Mutating an antibody Fv against a Deinococcus DUF5753 domain-containing protein

The target, a DUF5753 domain-containing protein from Deinococcus, or possibly one domain of it: MGWRIFATAEIRDSHATLYLTPQQTVCLRAKAGEALLLDRAYATVEDAIMDAAVQPQLPQPLYDALLDAVERRSHAEAEELRWTPQWPDDS

The starting Fv: VH: QVQLLESGAVLARPGTSVKISCKASGFTSTSDLMHWVKQRPGQGLEWIGGNLGGPDVTMYDPKFQGRVTITADTSTSTVFMELSSLRSEDTAVYYCARINQNTFAYWGQGTLVTVSS VL: DIQMTQSPSSLSASVGDRVTITCKASQDISGGLSWYQQKPEKAPKSLIYYADRLEDGVPSRFSGSGSGTDYTLTISSLQPEDFATYYCLQLYEVPWTFGGGTKVEIK

Folding the sequences together gives this model.
């Protein structure tokens, strides 16, 4: 199994990339310009998103864009990575 | 407003190297999420490699591993691709492209590299 | 590596026709697919991302659909400016791979 990109998001001067290693370790990297805002590894996508939600250095618009990108992924992929969709109107 | 501008066409001999550039403007982080795509004359598109969010996460298609190096100069907002040991099948247009929301949303104009003996 | 099989390789159609182009992935790519239009001697242009999301400024006659391994680009009413070659790309797993392309010719 090779490397995977699960989601990317970019707003104004910031971007975030959520990607998977061959060992299914989830990595989240976020930068403002060239400045590193966050660079962490997690067991699941859900863990990454929960941690990102409480990081004060992460601009709210970037976090919202990242959530939207994750939400747009297949439910099957999210379930496989132990990510549960949090969309209130998804039935 | 946002633009990817590539360096000019190159004529090179087999066995040599070429280094082409892609200057990004209107982006604040220009070295990240930048990729290169090859297109031989009359052929389809082929991903070469790119950056997943920093120099430590630069990845290459195995077909190009060992002959291609992607680097960046953040002071000039420029990304480079160097291709070594050139051969005739390397004659192609090389595009730089930037990822946004799981697509190559921005493209350079392409750089023609011609390899001839 | 994930192989993308795009079909047909070429087609001819009249203005106003409904055109359908398909890409089949060798494994489940969970909607990690984008579509591009390329006109002669021009860079590709992104049309669709995440399988079914229309890029800003792309006409609404373009739509994408599919899941798992099977994906489709549809042009509901072909226009003269839609003469181009279309490519899919899986952005699910490195190495990223394009489909072979579909050349659309206007009769």
């Amino acid at each position: 199994m090779g490397w995977r990109i699960f989601a990317t998001a970019e707003i104004r001067d910031s971007h975030a990339t959520l990607y998977l290693t061959p060992q299914q370790t989830v990595c989240l990297r976020a930068k403002a310009g060239e400045a590193l805002l966050l660079d962490r590894a997690y067991a699941t996508v859900e863990d990454a998103i929960m941690d990102a939600a409480v990081q004060p250095q992460l601009p709210q618009p970037l976090y919202d864009a990242l959530l939207d990108a994750v939400e747009r992924r297949s439910h099957a992929e999210a379930e496989e990575l132990r990510w549960t969709p949090q969309w209130p109107d998804d039935s | 407003q946002v633009q990817l501008l590539e360096s000019g066409a190159v004529l090179a001999r087999p066995g040599t190297s070429v280094k082409i550039s892609c200057k990004a403007s209107g982006f604040t982080s220009t070295s990240d999420l930048m990729h290169w795509v090859k297109q031989r004359p009359g052929q389809g598109l082929e991903w070469i490699g790119g950056n997943l969010g920093g120099p430590d996460v630069t990845m290459y298609d195995p077909k190009f591993q060992g002959r291609v190096t992607i680097t960046a100069d953040t002071s000039t907002s420029t990304v480079f691709m160097e291709l070594s040991s050139l051969r005739s099948e390397d004659t192609a247009v090389y595009y730089c492209a930037r990822i946004n929301q799981n697509t190559f949303a921005y493209w350079g104009q392409g750089t023609l590299v011609t390899v001839s003996s | 590596d994930i192989q993308m099989t795009q079909s047909p390789s070429s087609l001819s159609a009249s203005v106003g026709d409904r055109v359908t182009i398909t890409c089949k992935a060798s494994q489940d790519i969970s909607g990690g697919l984008s579509w591009y239009q390329q006109k002669p001697e021009k860079a590709p242009k992104s049309l669709i991302y995440y399988a079914d999301r229309l890029e800003d400024g792309v006409p609404s006659r373009f739509s994408g659909s599919g899941s798992g391994t099977d994906y489709t680009l549809t042009i509901s009413s072909l226009q003269p400016e839609d003469f181009a070659t279309y490519y899919c790309l899986q952005l699910y797993e490195v190495p990223w791979t394009f489909g072979g392309g579909t050349k659309v010719e206007i009769k």

Binder residues carry the prefix H: or L: and are numbered sequentially along the heavy or light chain; target residues have no prefix. All structures and binding effects described here were computed, and none was measured.

The site combined strands, loops and a helix. The heavy chain met a charged patch formed by E10, H15, R29 and K31, while the light chain lay against R4 and the helical residues R72 and R73. Both chains touched W3 and I5.

In the first step, H:P55D and L:R53Y seemed to help predicted binding. H:P55 had made no stable contact, whereas aspartate formed a salt bridge with R29. L:R53 had pressed its positive charge against R72, and tyrosine kept that packing without the repulsion. Either change could explain the gain, and the pair became the current lead.

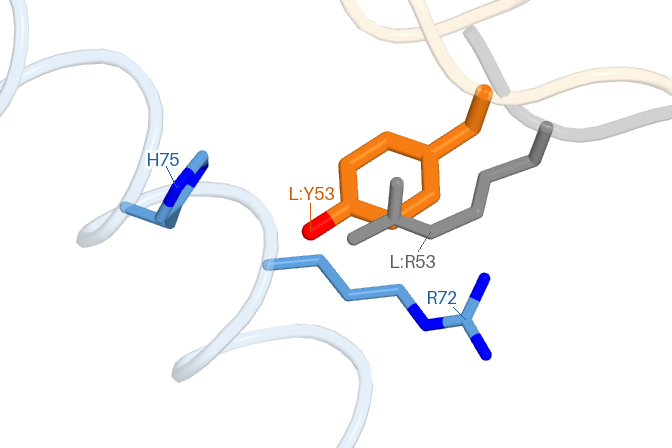
L:R53Y beside R72 and H75, with the old side chain gray, the new one orange and target residues blue. Each close-up shows one of several predicted models, with close polar atoms joined by dashes; the description keeps to bonds found in a majority of the models.

L:V94T with L:W96F probably improved binding, according to the prediction. Threonine retained valine's backbone pairing with W3, and its hydroxyl added a hydrogen bond to the W3 backbone. The smaller ring at L:96 still rested on I5, although L:E93 lost its contacts with M1 and the G2 backbone. Both mutations were carried forward.

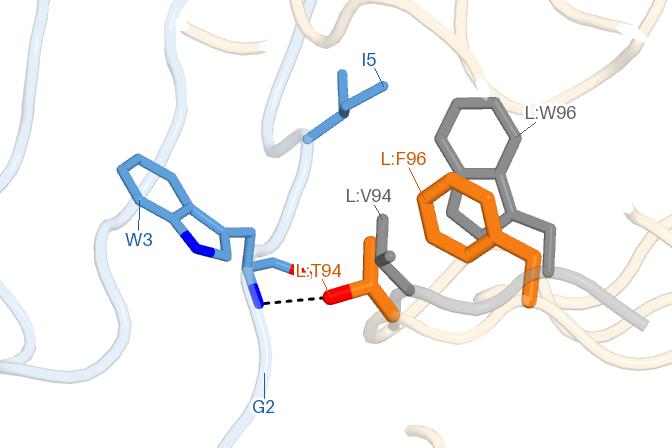
L:V94T and L:W96F with G2, W3 and I5.

H:G53S with L:S30R seemed to leave computed affinity intact. H:S53 gained a backbone hydrogen bond to R29, whose salt bridge passed from H:D55 to H:D56. L:R30 lay against E77 but gave up the serine's backbone hydrogen bond to R73. Gains and losses may have cancelled, and the current lead stayed unchanged.

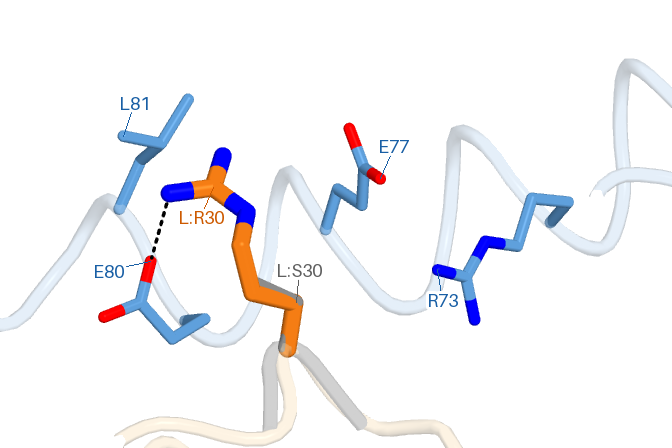
L:S30R with R73, E77, E80 and L81.

The next step combined H:Q101D with L:S30R, and the predicted verdict was beneficial. Aspartate kept the backbone hydrogen bond to T8 and added a salt bridge with R72, while L:R30 this time formed one with E77. Matching opposite charges along the helix plausibly outweighed the loss of a hydrogen bond from L:Y49 to R72. This variant became the current lead.

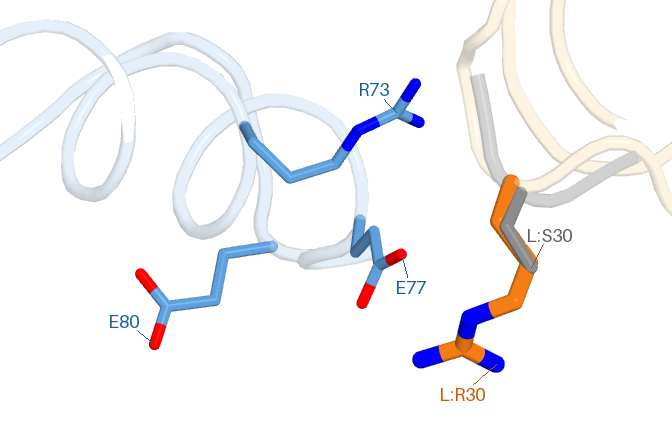
L:S30R with R73, E77 and E80.

The modelled affinity of the variant with H:V57T, L:Y49V and L:Y50F came out behind the current lead. Threonine at H:57 kept Y19 but lost W3, and L:V49 no longer grazed R72. L:F50 still covered R72, R73 and A76 but lacked the hydroxyl that had bonded to the F6 backbone. New backbone bonds involving H:N102 apparently did not compensate, and the mutations were dropped.

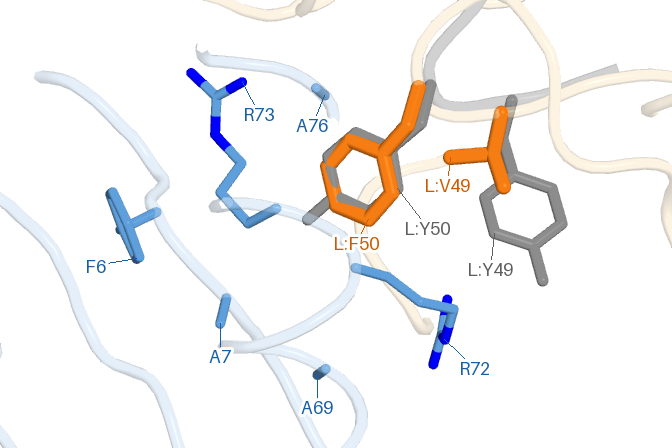
L:Y50F and L:Y49V near F6, A69, R72, R73 and A76.

Engineered into the current lead, H:S29D, H:L33E and L:F96N greatly loosened predicted binding. H:S29 had lain near H15, G33 and E34, H:L33 had rested on T8, and L:F96 on I5. The variant could not be placed reliably, so its contacts were unknown. Replacing hydrophobic packing with polar groups was a plausible cause, and none of the mutations was kept.

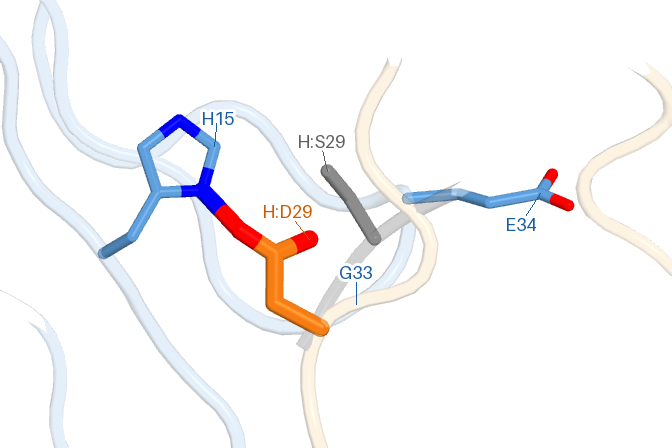
H:S29D with H15, G33 and E34.

H:L52N with H:D101E seemed to hurt computed binding badly and was discarded. Leucine had spanned W3 and I5, but asparagine reached only I5, and H:V57 lost Y19. Glutamate preserved the aspartate's bonds to T8 and R72. Suspicion therefore fell on the polar amide in a hydrophobic patch, although the longer acid was not tested alone.

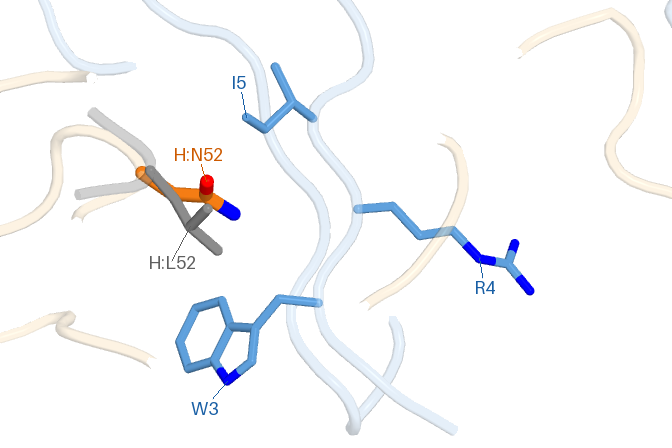
H:L52N with W3, R4 and I5.

H:D32Q with L:R30V probably impaired binding in the model and was not retained. Glutamine still touched H15 but lost the aspartate's hydrogen bond to it and the salt bridge with K31. Valine lay against E77 and E80 with no charge to offer either. Packing alone appeared to be a poor substitute for charge pairing.

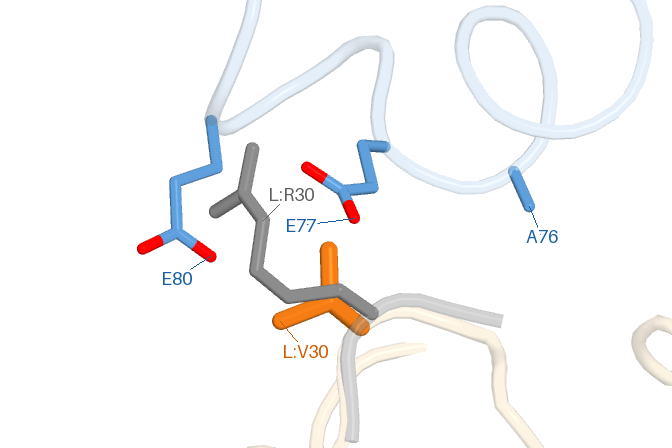
L:R30V with A76, E77 and E80.

L:Y50S with L:L91P seemed to diminish predicted affinity, so the current lead stood. The tyrosine had covered R72, R73 and A76 and bonded to the F6 backbone, while the short serine only brushed R73 and A76. Position L:91 made little contact before or after, which made the missing ring the likelier explanation.

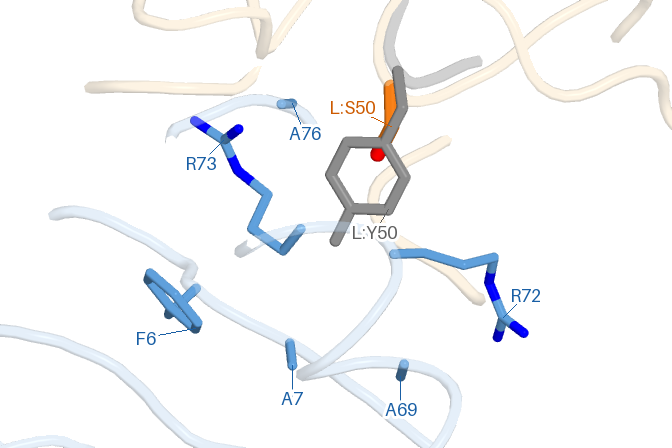
L:Y50S near F6, R72, R73 and A76.

For H:D32N with L:Y53S, the computed verdict was strongly detrimental, and the pair was rejected. Asparagine is nearly the shape of aspartate and kept the hydrogen bond to H15, but being neutral it could not form the K31 salt bridge. L:S53 lost the tyrosine's packing on R72. The L:R30 bridge to E77 and backbone bonds from H:T28 and H:T30 also disappeared, so the cost may have been spread widely.

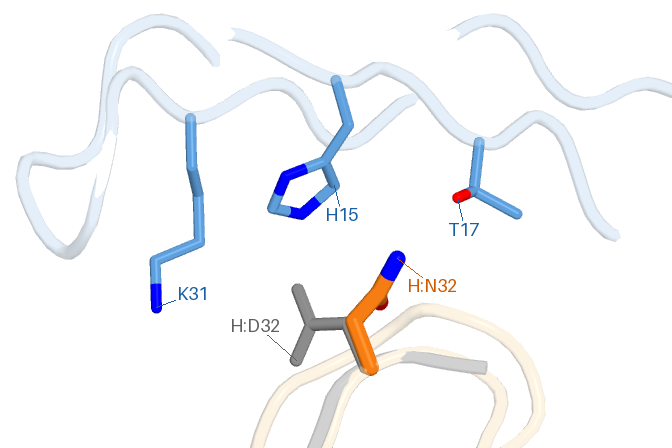
H:D32N with H15, T17 and K31.

Set against the current lead, the H:I99L and L:D28S variant came out behind in predicted affinity and was set aside. Leucine sat more closely on I5 than isoleucine had, and serine removed a negative charge near E79. Both changes looked reasonable, and the contacts did not explain the result.

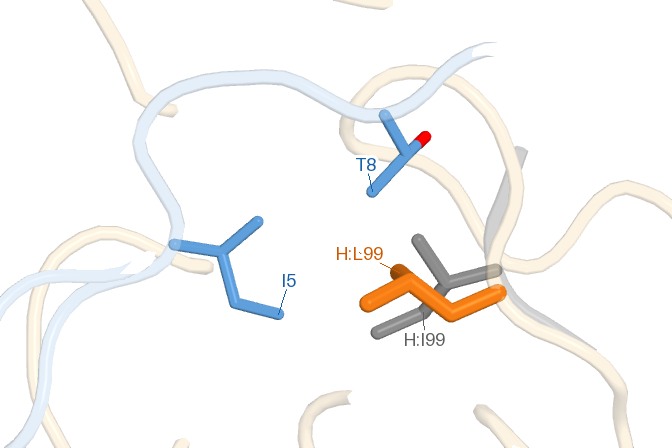
H:I99L with I5 and T8.

Introducing H:D32L and H:R98S sharply loosened modelled binding, and neither was kept. Leucine scarcely reached H15 and could not pair with K31, while serine lost the arginine's salt bridge with E10. H:T28 also lost hydrogen bonds to E10 and H15, suggesting that these charge pairs helped to seat the first heavy-chain loop.

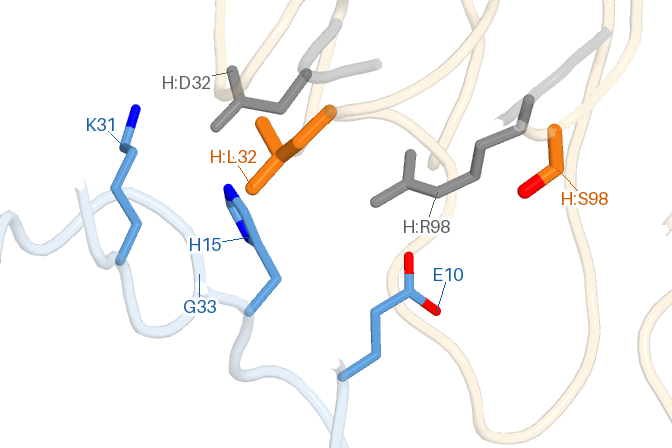
H:D32L and H:R98S with E10, H15, K31 and G33.

H:R98F with L:Y92F seemed to hurt predicted binding severely and was likewise dropped. Phenylalanine at H:98 offered only a glancing contact in place of the E10 salt bridge, and the same H:T28 bonds were lost. L:F92 still lay on R4 but had no hydroxyl to bond with it. Rings apparently could not replace these polar partners.

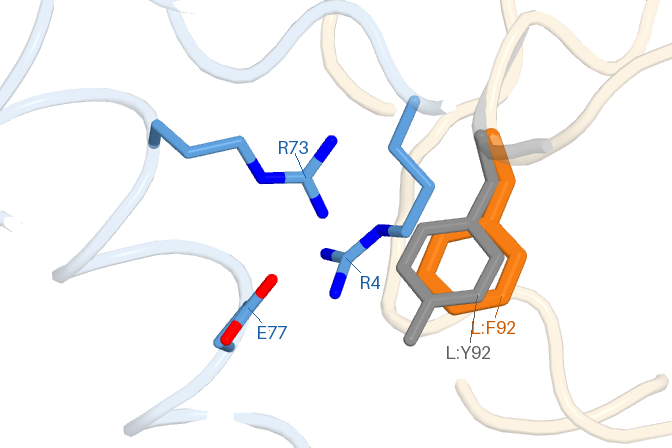
L:Y92F with R4, R73 and E77.

H:D101Y with L:G31D probably impaired binding, by the computed comparison. Tyrosine kept the backbone bond to T8, bonded to D68 and touched A69, but surrendered the R72 salt bridge. L:D31 settled against A76, and H:T28 again lost hydrogen bonds. The added contacts seemed worth less than those lost, and the current lead remained.

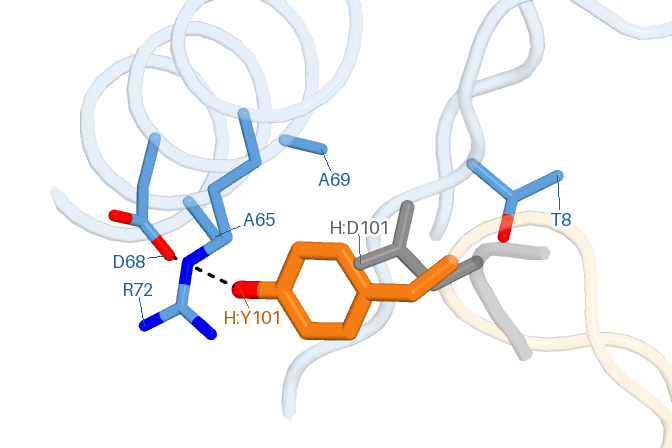
H:D101Y with T8, D68, A69 and R72.

H:D32I, L:R30H and L:Y92W seemed to diminish predicted affinity greatly and were discarded. Isoleucine held neither H15 nor K31, histidine touched E77 without a salt bridge, and tryptophan spread across R4 and E77 without the tyrosine's hydrogen bond. The Fv shifted on the target and H:T28 left E10, perhaps because several polar anchors had gone at once.

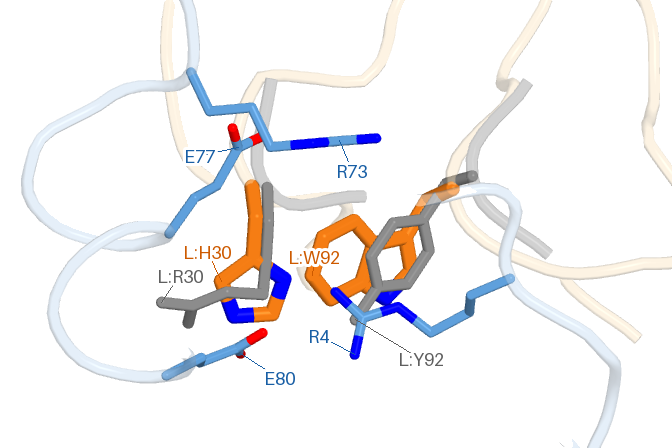
L:Y92W and L:R30H with R4, R73, E77 and E80.

The step combining H:S29Y, H:L52P and L:G31D drew a strongly detrimental prediction and was not adopted. Proline at H:52 kept W3 but lost I5, while H:Y29 and L:D31, like the residues they replaced, only skimmed the target. H:T28 also came away from E10. As with H:L52N, incomplete cover of W3 and I5 may have contributed.

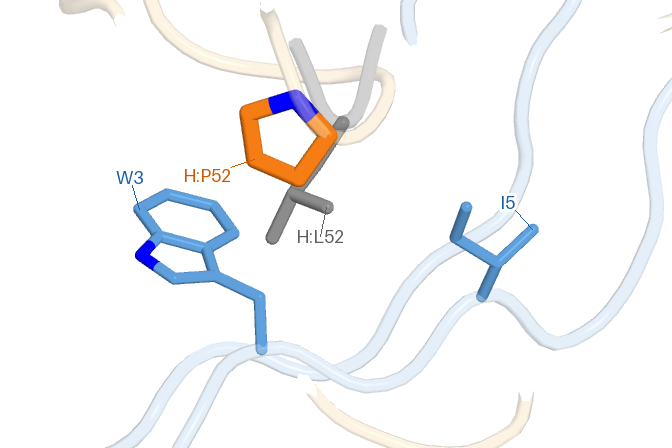
H:L52P with W3 and I5.

The computed affinity of the variant with H:D101N, L:G31L and L:F96R came out far behind, and it was rejected. No reliable complex emerged. The mutations removed the charge that had paired with R72, added bulk near A76 and put a charge where a ring had met I5. Any of these could have been responsible, though L:F96N had also been part of a variant that could not be placed.

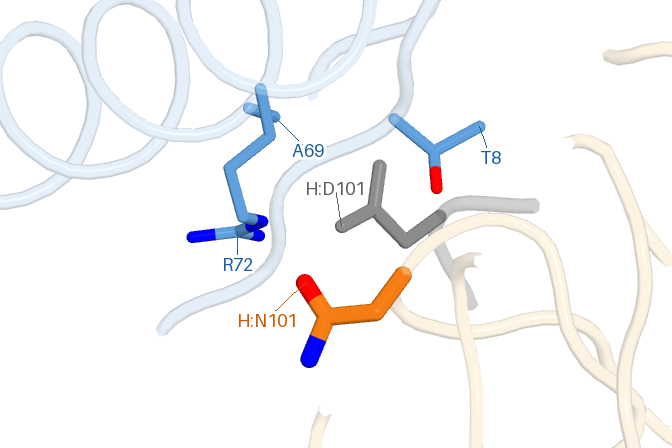
H:D101N with T8, A69 and R72.

Engineered into the current lead, H:L33F, H:L52I and L:G32V tightened predicted binding. H:F33 extended the leucine's contact with T8 to E10 and H15, H:I52 added Y19 to W3 and I5, and L:V32 rested on R73, which glycine had hardly reached. H:N102 gained bonds to the I5 and F6 backbone, while H:T30, H:D101 and L:Y50 lost hydrogen bonds. Fuller hydrophobic packing with the charged anchors intact plausibly explained the gain, and all three mutations were kept.

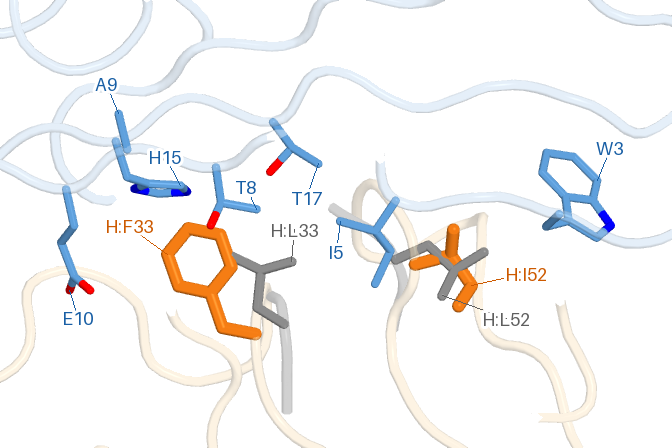
H:L33F and H:L52I with W3, I5, T8, E10 and H15.

This variant was the best overall, with a confidently modelled interface and far better predicted binding than the start. It carried H:L33F, H:L52I, H:P55D, H:Q101D, L:S30R, L:G32V, L:R53Y, L:V94T and L:W96F.

Its sequence was: VH: QVQLLESGAVLARPGTSVKISCKASGFTSTSDFMHWVKQRPGQGLEWIGGNIGGDDVTMYDPKFQGRVTITADTSTSTVFMELSSLRSEDTAVYYCARINDNTFAYWGQGTLVTVSS VL: DIQMTQSPSSLSASVGDRVTITCKASQDIRGVLSWYQQKPEKAPKSLIYYADYLEDGVPSRFSGSGSGTDYTLTISSLQPEDFATYYCLQLYETPFTFGGGTKVEIK

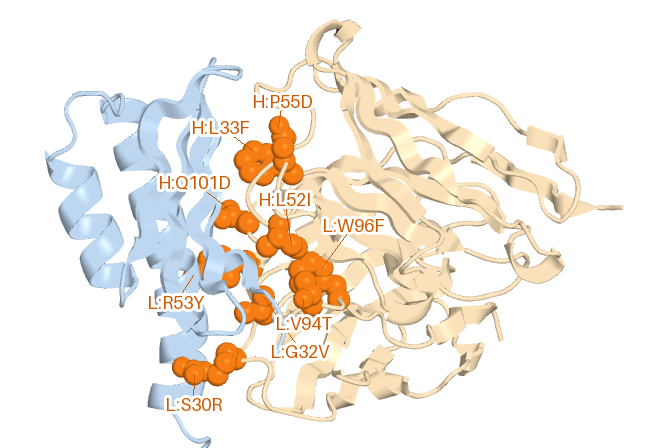
The whole final complex, with the target pale blue, the binder pale orange and side chains that differ from the start as orange spheres.

The predictions favored hydrophobic side chains over W3, I5 and Y19, supplied by H:I52, H:V57, H:M59 and L:F96, with H:F33 across T8, E10 and H15. Around these they favored opposite charges: H:D32 for K31, H:R98 for E10, H:D101 for R72, L:R30 for E77 and L:E93 for R4. R29 took an aspartate too, ultimately H:D56, with H:D55 left near the like-charged E34. Tyrosines at L:50 and L:53 suited the helix around R72, L:Y92 supplied a hydroxyl for R4, and the threonines H:T28 and L:T94 bonded to E10 and the W3 backbone.

The models argued against neutralizing H:D32, H:R98 or H:D101, placing polar or charged residues at H:52 or L:96, putting proline at H:52, and shrinking the tyrosines on the helix. Because mutations always came in groups, these preferences remained inferences, best supported at H:32, where every variant that replaced the aspartate was predicted to bind more weakly.